Designing a minibinder against lipid A deacylase

This site on lipid A deacylase from Pseudomonadota poses a problem of fit: its strands expose oily and aromatic side chains, interrupted by glycines and a few charges, and a helical binder must cover that uneven surface while accommodating its polar groups. All structures and outcomes here are computed predictions, unverified by experiment.

Target sequence: MKLWTTLAVAALVAAGPAFADGLTVGVMGGKHNGYERFGANLRLSPMWERDWGGWHAALHPEFELTHFRHEGGNGPDALNEAGGLGLLRMTYGEAGLRPYAEIGLGGALLSRTRLGPKELSTNFQFTERLGLGLEFGRRFSAGWRFSHYSNADIAKPNDGLDVHEVVLGLKF

Starting binder sequence: MIKVLTFVEDISKELIEEVEEESKDGNNIKDQIAIIFLKLMVISLKQWKKSLADNAGGGDDDDLF

Predicted starting complex, target first:
Amino acid sequence: MKLWTTLAVAALVAAGPAFADGLTVGVMGGKHNGYERFGANLRLSPMWERDWGGWHAALHPEFELTHFRHEGGNGPDALNEAGGLGLLRMTYGEAGLRPYAEIGLGGALLSRTRLGPKELSTNFQFTERLGLGLEFGRRFSAGWRFSHYSNADIAKPNDGLDVHEVVLGLKF
Amino acid sequence: MIKVLTFVEDISKELIEEVEEESKDGNNIKDQIAIIFLKLMVISLKQWKKSLADNAGGGDDDDLF
């Protein structure tokens, strides 16, 4: 299945209003199987919100700049990534320590098309994101994220990149 | 992973039902866009689960890593 229709919708909604109020700055990083990624993200104020049954849902534009590394010696050992996505975070509870789940869909631009043995074939990649974590009061969050990057078979090979990472966020 | 994806899919579906029920008049354009985005997210989660199930043999398929 191709996800380009999902990316088109996410790109259209990502251009929300001015965001001086409610910005969240985050850092993320992880390492798995000789691959590592670290970087920063900026999550803008929500474009859409809903409360239901003790949950609060918010859809945010999110942008990221990250750096990937591979230590295995079978090709290029690094690349840079810039991405944008729609991130839906669903947080349970009203105060204090609140668990959340999140999903995200979007796209990314890579500085090169190979990382170690992986052939990505295109500089553009679709990204899918899943996260679980905790919000601490109204300003801090910490959690786990899994992100999948692929070209959705626009070009082959489509080896893709998978990322497990810790994400920390600070809302201003 | 499949349990986490199922959990997130289930609460996303509950949210879709809630928004659709509150927006039956169809006059709120932001709600309609959000419903479309949520439905695309549910489709993406289902495809992700299918990919994991197809690769459950423990292969080195990069779709998961």
């Amino acid at each position: 299945m191709k996800l380009w229709t999902t990316l088109a919708v996410a790109a259209l909604v990502a251009a929300g209003p001015a965001f001086a109020d409610g910005l969240t700055v985050g850092v993320m990083g992880g390492k798995h199987n000789g691959y590592e990624r670290f970087g920063a993200n900026l999550r803008l104020s929500p474009m859409w919100e809903r409360d239901w049954g003790g949950w609060h849902a918010a859809l945010h534009p999110e942008f990221e700049l990250t750096h990937f590394r591979h230590e295995g010696g079978n090709g290029p050992d690094a690349l840079n990534e810039a991405g944008g996505l729609g991130l839906l975070r669903m947080t349970y509870g009203e105060a204090g320590l609140r668990p959340y789940a999140e999903i995200g869909l979007g796209g990314a631009l890579l500085s090169r098309t190979r990382l170690g043995p992986k052939e990505l074939s295109t500089n553009f990649q679709f990204t899918e994101r899943l996260g679980l974590g905790l919000e601490f009061g109204r300003r801090f969050s910490a959690g786990w994220r899994f992100s999948h990057y692929s070209n959705a078979d626009i070009a082959k090979p489509n080896d893709g990149l998978d990322v497990h990472e810790v994400v920390l966020g600070l809302k201003f | 992973m499949i349990k986490v994806l199922t959990f997130v899919e289930d609460i996303s579906k509950e949210l879709i039902e809630e928004v659709e029920e509150e927006s039956k008049d169809g006059n709120n354009i932001k709600d309609q866009i959000a419903i479309i985005f949520l439905k695309l997210m549910v489709i993406s989660l289902k495809q992700w689960k299918k990919s994991l199930a197809d690769n459950a043999g423990g292969g080195d398929d990069d779709d998961l890593f």

Each round mutates the current lead, the best binder so far. Mutated residues belong to the binder, and their contact partners to the target.

Round 1. E18, in helix 1, rests against target W52, and S44, in helix 2, hydrogen-bonds to target E128. Would E18->K with S44->H disrupt binding?

Prediction: No, binding improves, and both mutations are kept. K18 still lies against W52, while H44 keeps the hydrogen bond and adds packing against E128. Binder V19 also reaches target R50. The extra packing may help, but neither mutation can be credited alone.

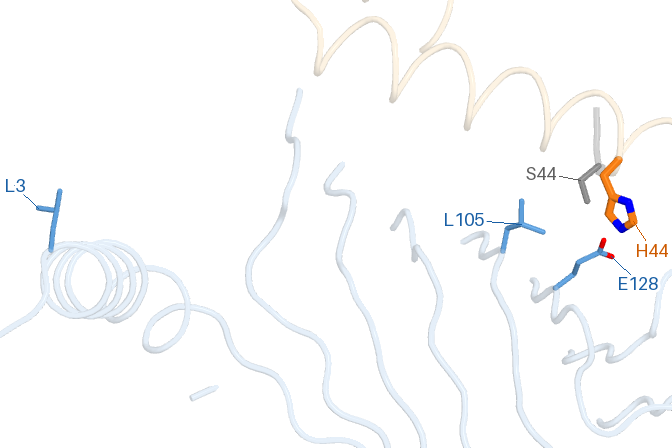
S44->H, with the old side chain gray, the new one orange, and target L3, L105 and E128 blue. Only one of the repeated predictions is pictured each time, with dashes for its possible hydrogen bonds; the text follows the consensus of the predictions, so the two can differ.

Round 2. Binder W48, in helix 2, leans on target L130 and F146. With W48->I, is binding tightened or loosened?

Prediction: Seemingly neither, so the current lead stands. Isoleucine only grazes target E128, but binder F37 and L40 gain contacts that may compensate.

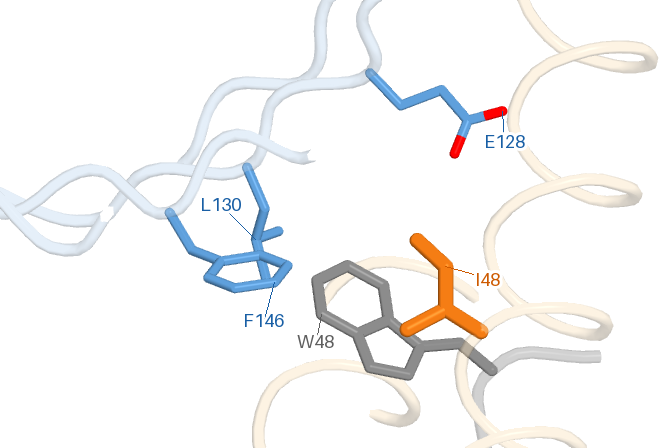
W48->I beside target E128, L130 and F146.

Round 3. E22, in helix 1, forms a salt bridge with target R50, and the terminal F65 touches target E128, H148 and S150. If built, would a variant with E22->R and F65->W beat the current lead?

Prediction: Probably not; it would fall far short. No reliable pose emerges. Repulsion between R22 and target R50 is a plausible cause, though W65 may contribute.

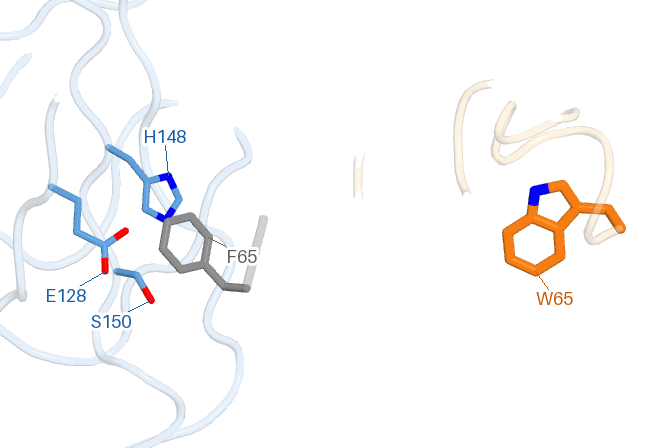
F65->W, laid onto the earlier pose, with target E128, H148 and S150.

Round 4. M41, in helix 2, sits against target I103 and L105. Could you say whether M41->Q is favourable for binding?

Prediction: It is neutral, and is not kept. Glutamine retains only I103, and binder H44 loses its hydrogen bond to target E128, apparently at little cost.

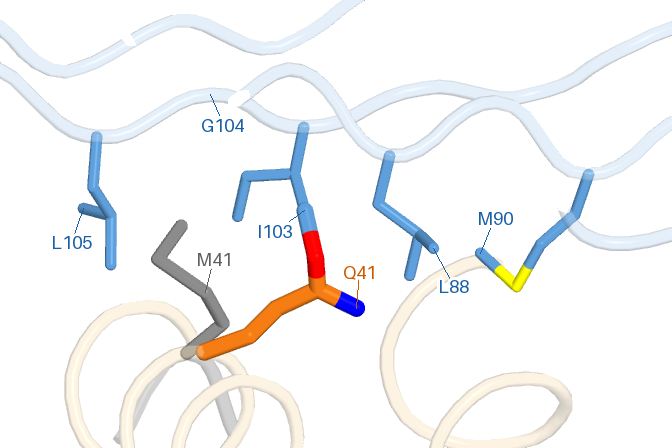
M41->Q near target I103, G104 and L105.

Round 5. F37, in helix 2, covers target L59 and G86. Is binding worse or better with F37->W?

Prediction: Better, and W37 joins the current lead. The pose shifts, and the indole also reaches target L88, I103, G104 and L105. Binder E22 gains a hydrogen bond to target W52, while binder F7 and I11 leave target W55. Glycines leave room for a broad ring, so the gain may reflect both that fit and the resettled pose.

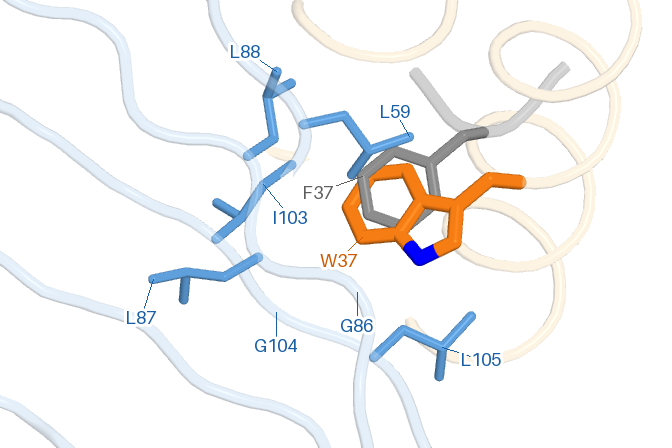
F37->W among target L59, G86, L88, I103, G104 and L105.

Round 6. L15, in helix 1, contacts target W52, and D63, in the tail, brushes target H32. Would L15->V with D63->H disrupt binding?

Prediction: No, binding looks undisturbed, and the current lead stays. Valine still reaches W52, and although H63 has no stable partner, there seems to be little to lose there.

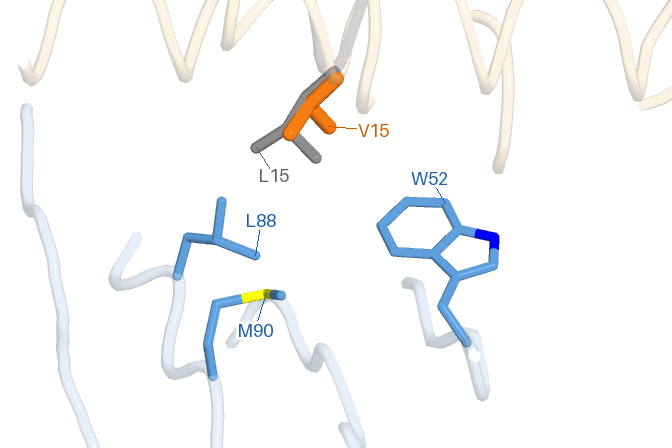
L15->V near target W52, L88 and M90.

Round 7. K18 lies against target W52, and K30, in helix 2, skims target M47 and W48. With K18->G and K30->L, is binding tightened or loosened?

Prediction: Loosened, by the look of it. G18 loses W52, while L30 remains marginal. Glycine may cost both packing and helix stability, though its effect is not isolated.

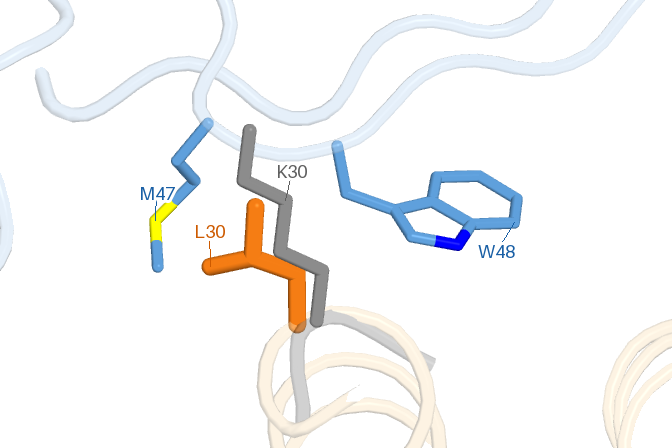
K30->L beside target M47 and W48.

Round 8. L64, in the tail, nestles against target F146 and H164, and its backbone hydrogen-bonds to H164. Would an L64->D variant outbind the current lead?

Prediction: Probably not; they would be even, and L64 stays. Aspartate merely brushes target H32 and N33, suggesting that the leucine's contacts contribute little.

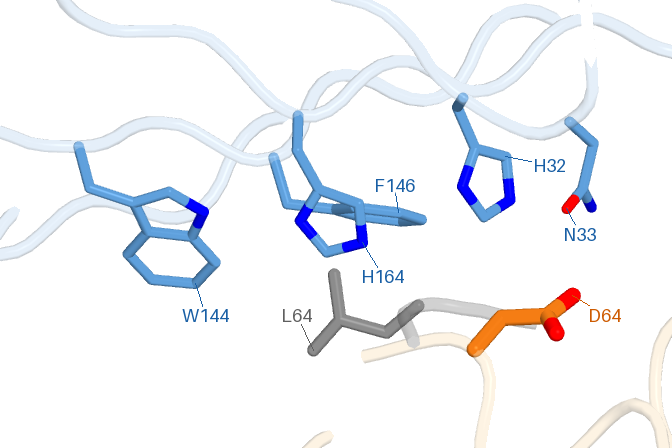
L64->D with target H32, N33, F146 and H164.

Round 9. V19, in helix 1, touches target W48 and W52, while W37 covers the patch around target G86 and G104. Is V19->L with W37->F a favourable change?

Prediction: Neither favourable nor harmful, and neither is kept. Both replacements hold the same partners. In this pose, phenylalanine seems able to cover the patch too.

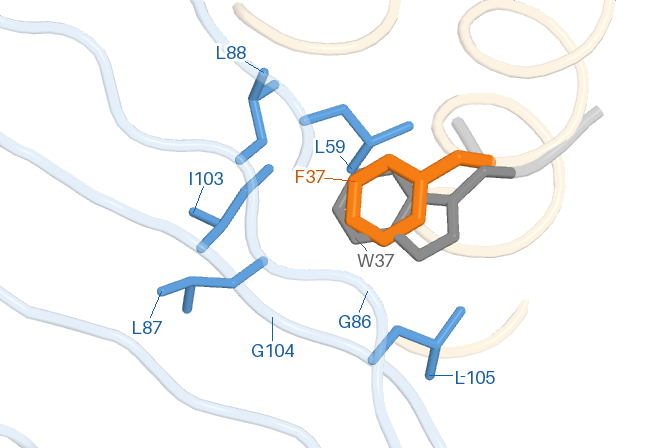
W37->F over target L59, G86, L88 and G104.

Round 10. K18 contacts target W52, and L64 contacts target F146 and H164. Is binding worse or better with K18->A and L64->A?

Prediction: Neither; the current lead holds. A18 just grazes W52, and A64 target H32. Lysine thus looks dispensable, and alanine's preference for helices may distinguish it from the glycine of round 7.

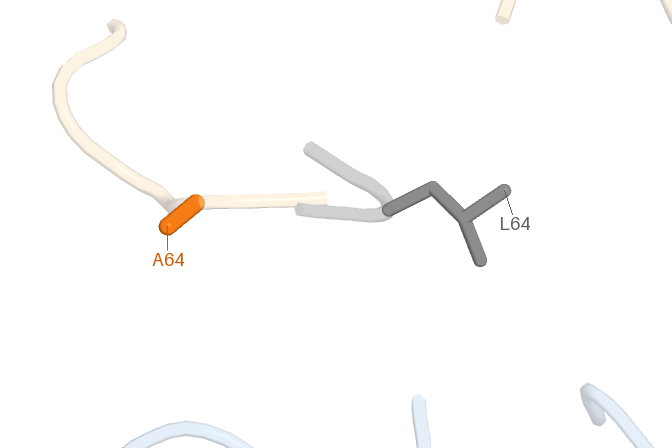
L64->A, with the old binder laid onto the new pose and no target residue near enough to draw.

Round 11. S12, in helix 1, scarcely reaches target I103, and W37 lies over target G86 and G104. Would S12->A with W37->F disrupt binding?

Prediction: No, it looks undisturbed, and the current lead remains. A12 has no lasting contact, while F37 again keeps the tryptophan's partners, which probably explains the tie.

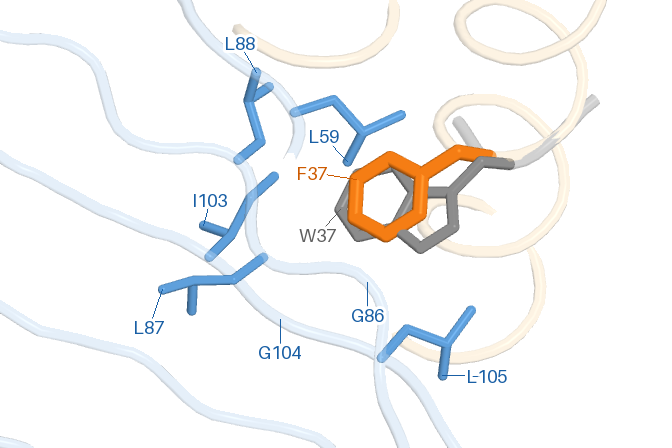
W37->F against target G86, I103, G104 and L105.

Round 12. H44 touches target L105, F126 and E128, hydrogen-bonding to the last, and L64 rests on target F146 and H164. Do H44->Y and L64->Y tighten or loosen binding?

Prediction: They appear to loosen it. Y44 retains only packing against E128, and Y64 meets target H148. The pose shifts, separating binder V19 from target W52 and breaking the hydrogen bond from binder E22 to that ring. Either tyrosine's bulk could be responsible.

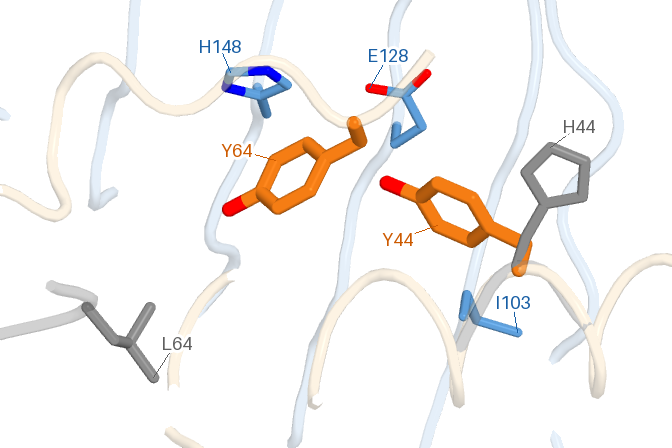
H44->Y and L64->Y, with the old binder laid onto the new pose, near target I103, E128 and H148.

Round 13. E22 pairs with target R50 and hydrogen-bonds to target W52, while L64 meets target F146 and H164. Assuming E22->Q with L64->V were built, would it beat the current lead?

Prediction: Probably not; they would tie. Q22 hydrogen-bonds to R50, and V64 skims target H32. A neutral hydrogen-bond acceptor seems an adequate partner for the arginine.

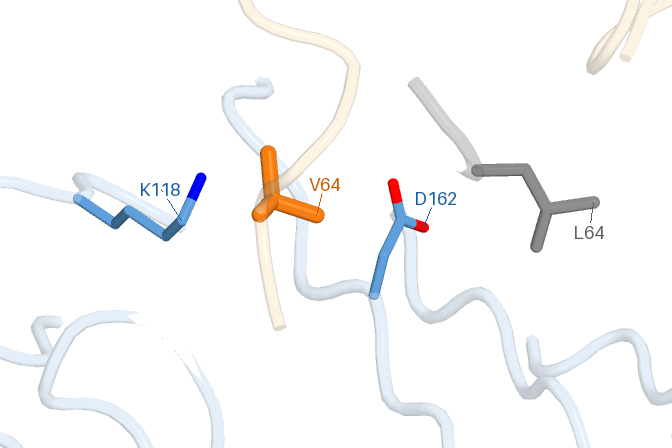
L64->V, with the old binder laid onto the new pose, near target K118 and D162.

Round 14. H44 lies against target L105 and F126 and hydrogen-bonds to target E128. Could you say whether H44->G favours binding?

Prediction: It is neutral, so H44 stays. Glycine hardly reaches L105 and E128, but binder K50 gains a salt bridge to target D153, and binder S51 a hydrogen bond to target H148. These may offset the loss.

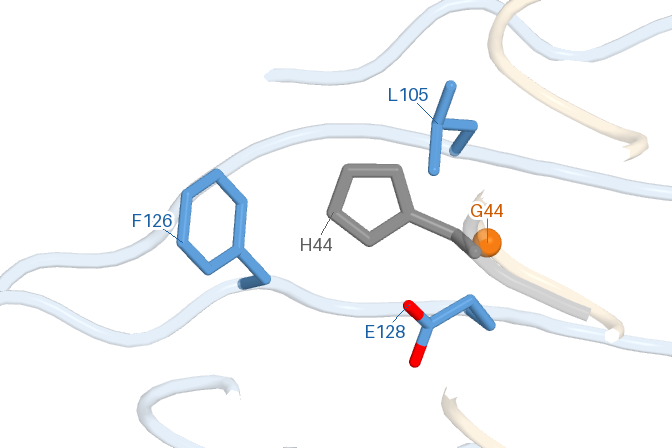
H44->G beside target L105, F126 and E128.

Round 15. M41 covers target I103, G104 and L105, and binder W48 now touches target E128, F146 and H148. Is binding worse or better with M41->F and W48->Y?

Prediction: Better, and both enter the current lead. F41 keeps the same partners, and Y48 keeps F146 and H148. A rigid, flat ring may sit better over G104, or tyrosine may fit its aromatic neighbours better; this round cannot separate the two.

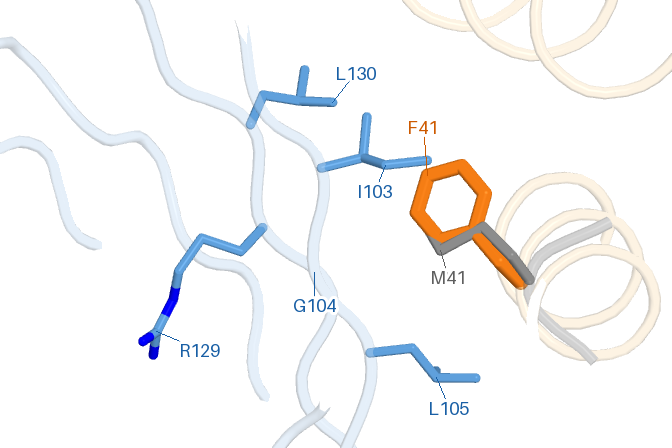
M41->F near target I103, G104, L105 and L130.

Round 16. M1, in the opening loop, rests on target F146. Would M1->F disrupt binding?

Prediction: Yes, severely. F1 still touches F146, and contacts even appear elsewhere, so the contacts do not explain the loss.

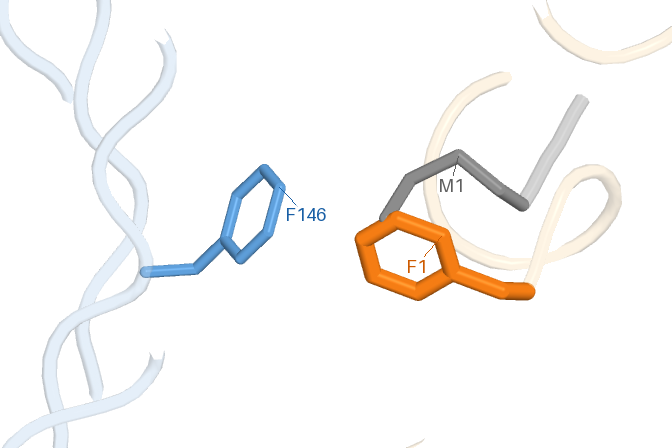
M1->F beside target F146.

Round 17. W37 spans target L59, G86, L88, I103, G104 and L105. With W37->A, is binding tightened or loosened?

Prediction: Greatly loosened, by the look of it. Alanine makes no stable contact, the pose shifts, and binder V19 and E22 lose interactions with target W52. A methyl group is presumably too small to fill the space over the glycines.

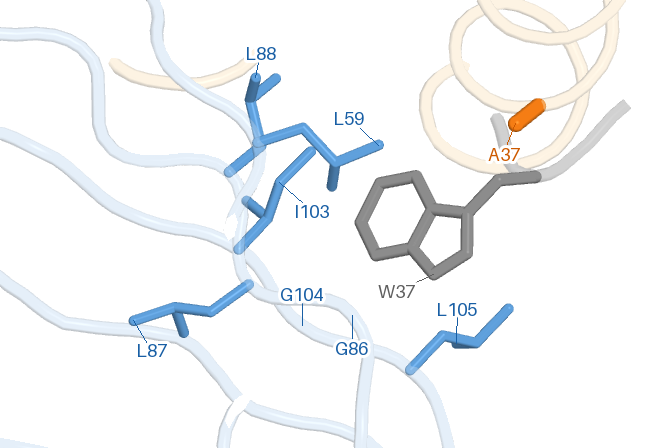
W37->A among target L59, G86, L88 and G104.

Round 18. W37 occupies that same patch around target G86 and G104. Would a variant with W37->F alone beat the current lead?

Prediction: Probably not; they would be level, and W37 stays. Phenylalanine reaches all the same partners, unlike before round 5, so tryptophan's earlier advantage seems to depend on context.

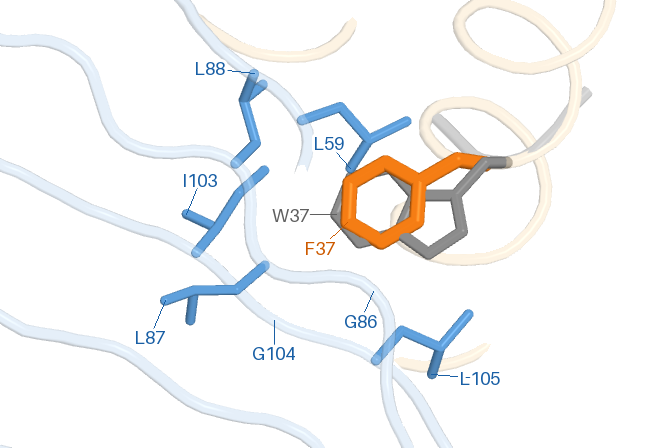
W37->F with target L59, G86, L88, I103, G104 and L105.

Round 19. F41 covers target I103, G104 and L105, and H44 contacts target L105, F126 and E128. Is F41->M with H44->M favourable for binding?

Prediction: No, strongly unfavourable. M41 keeps its partners, but M44 loses F126 and the hydrogen bond to E128, and a shifted pose pulls binder V19 and E22 off target W52. Replacing both rings with flexible chains may unseat helix 2, though neither mutation can be blamed alone.

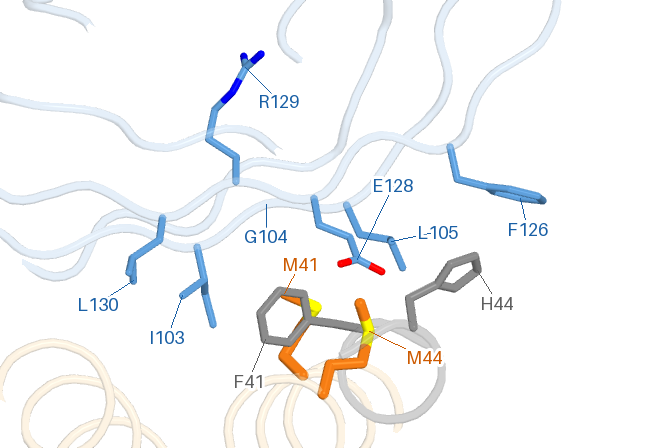
F41->M and H44->M near target I103, G104, L105, F126 and E128.

The best design is that of round 15, carrying E18->K, F37->W, M41->F, S44->H and W48->Y. It is predicted to bind far better than the start, with a confidently modelled interface.

Final binder sequence: MIKVLTFVEDISKELIEKVEEESKDGNNIKDQIAIIWLKLFVIHLKQYKKSLADNAGGGDDDDLF

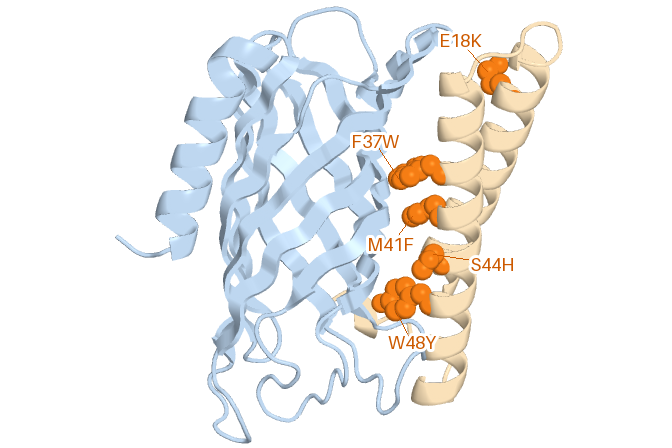
The final complex, with the target pale blue, the binder pale orange and side chains that differ from the start as orange spheres.

The predictions favour a row of rings along binder helix 2. Position 37 needs a large aromatic, tryptophan or, in the later designs, phenylalanine, over target G86 and G104. F41 and Y48 are favoured as a pair, covering target I103 to L105 and target F146 and H148. Histidine suits position 44 beside target E128, although glycine is tolerated. On helix 1, aliphatic side chains at 15 and 19 meet target W52, and glutamate or glutamine at 22 partners target R50, as does binder D31 from helix 2. Tail position 64 accepts aspartate, alanine or valine.

The predictions argue against alanine at 37 and phenylalanine at 1. On the weaker evidence of paired mutations, they also disfavour arginine at 22, glycine at 18, tyrosines at both 44 and 64, and methionines at both 41 and 44.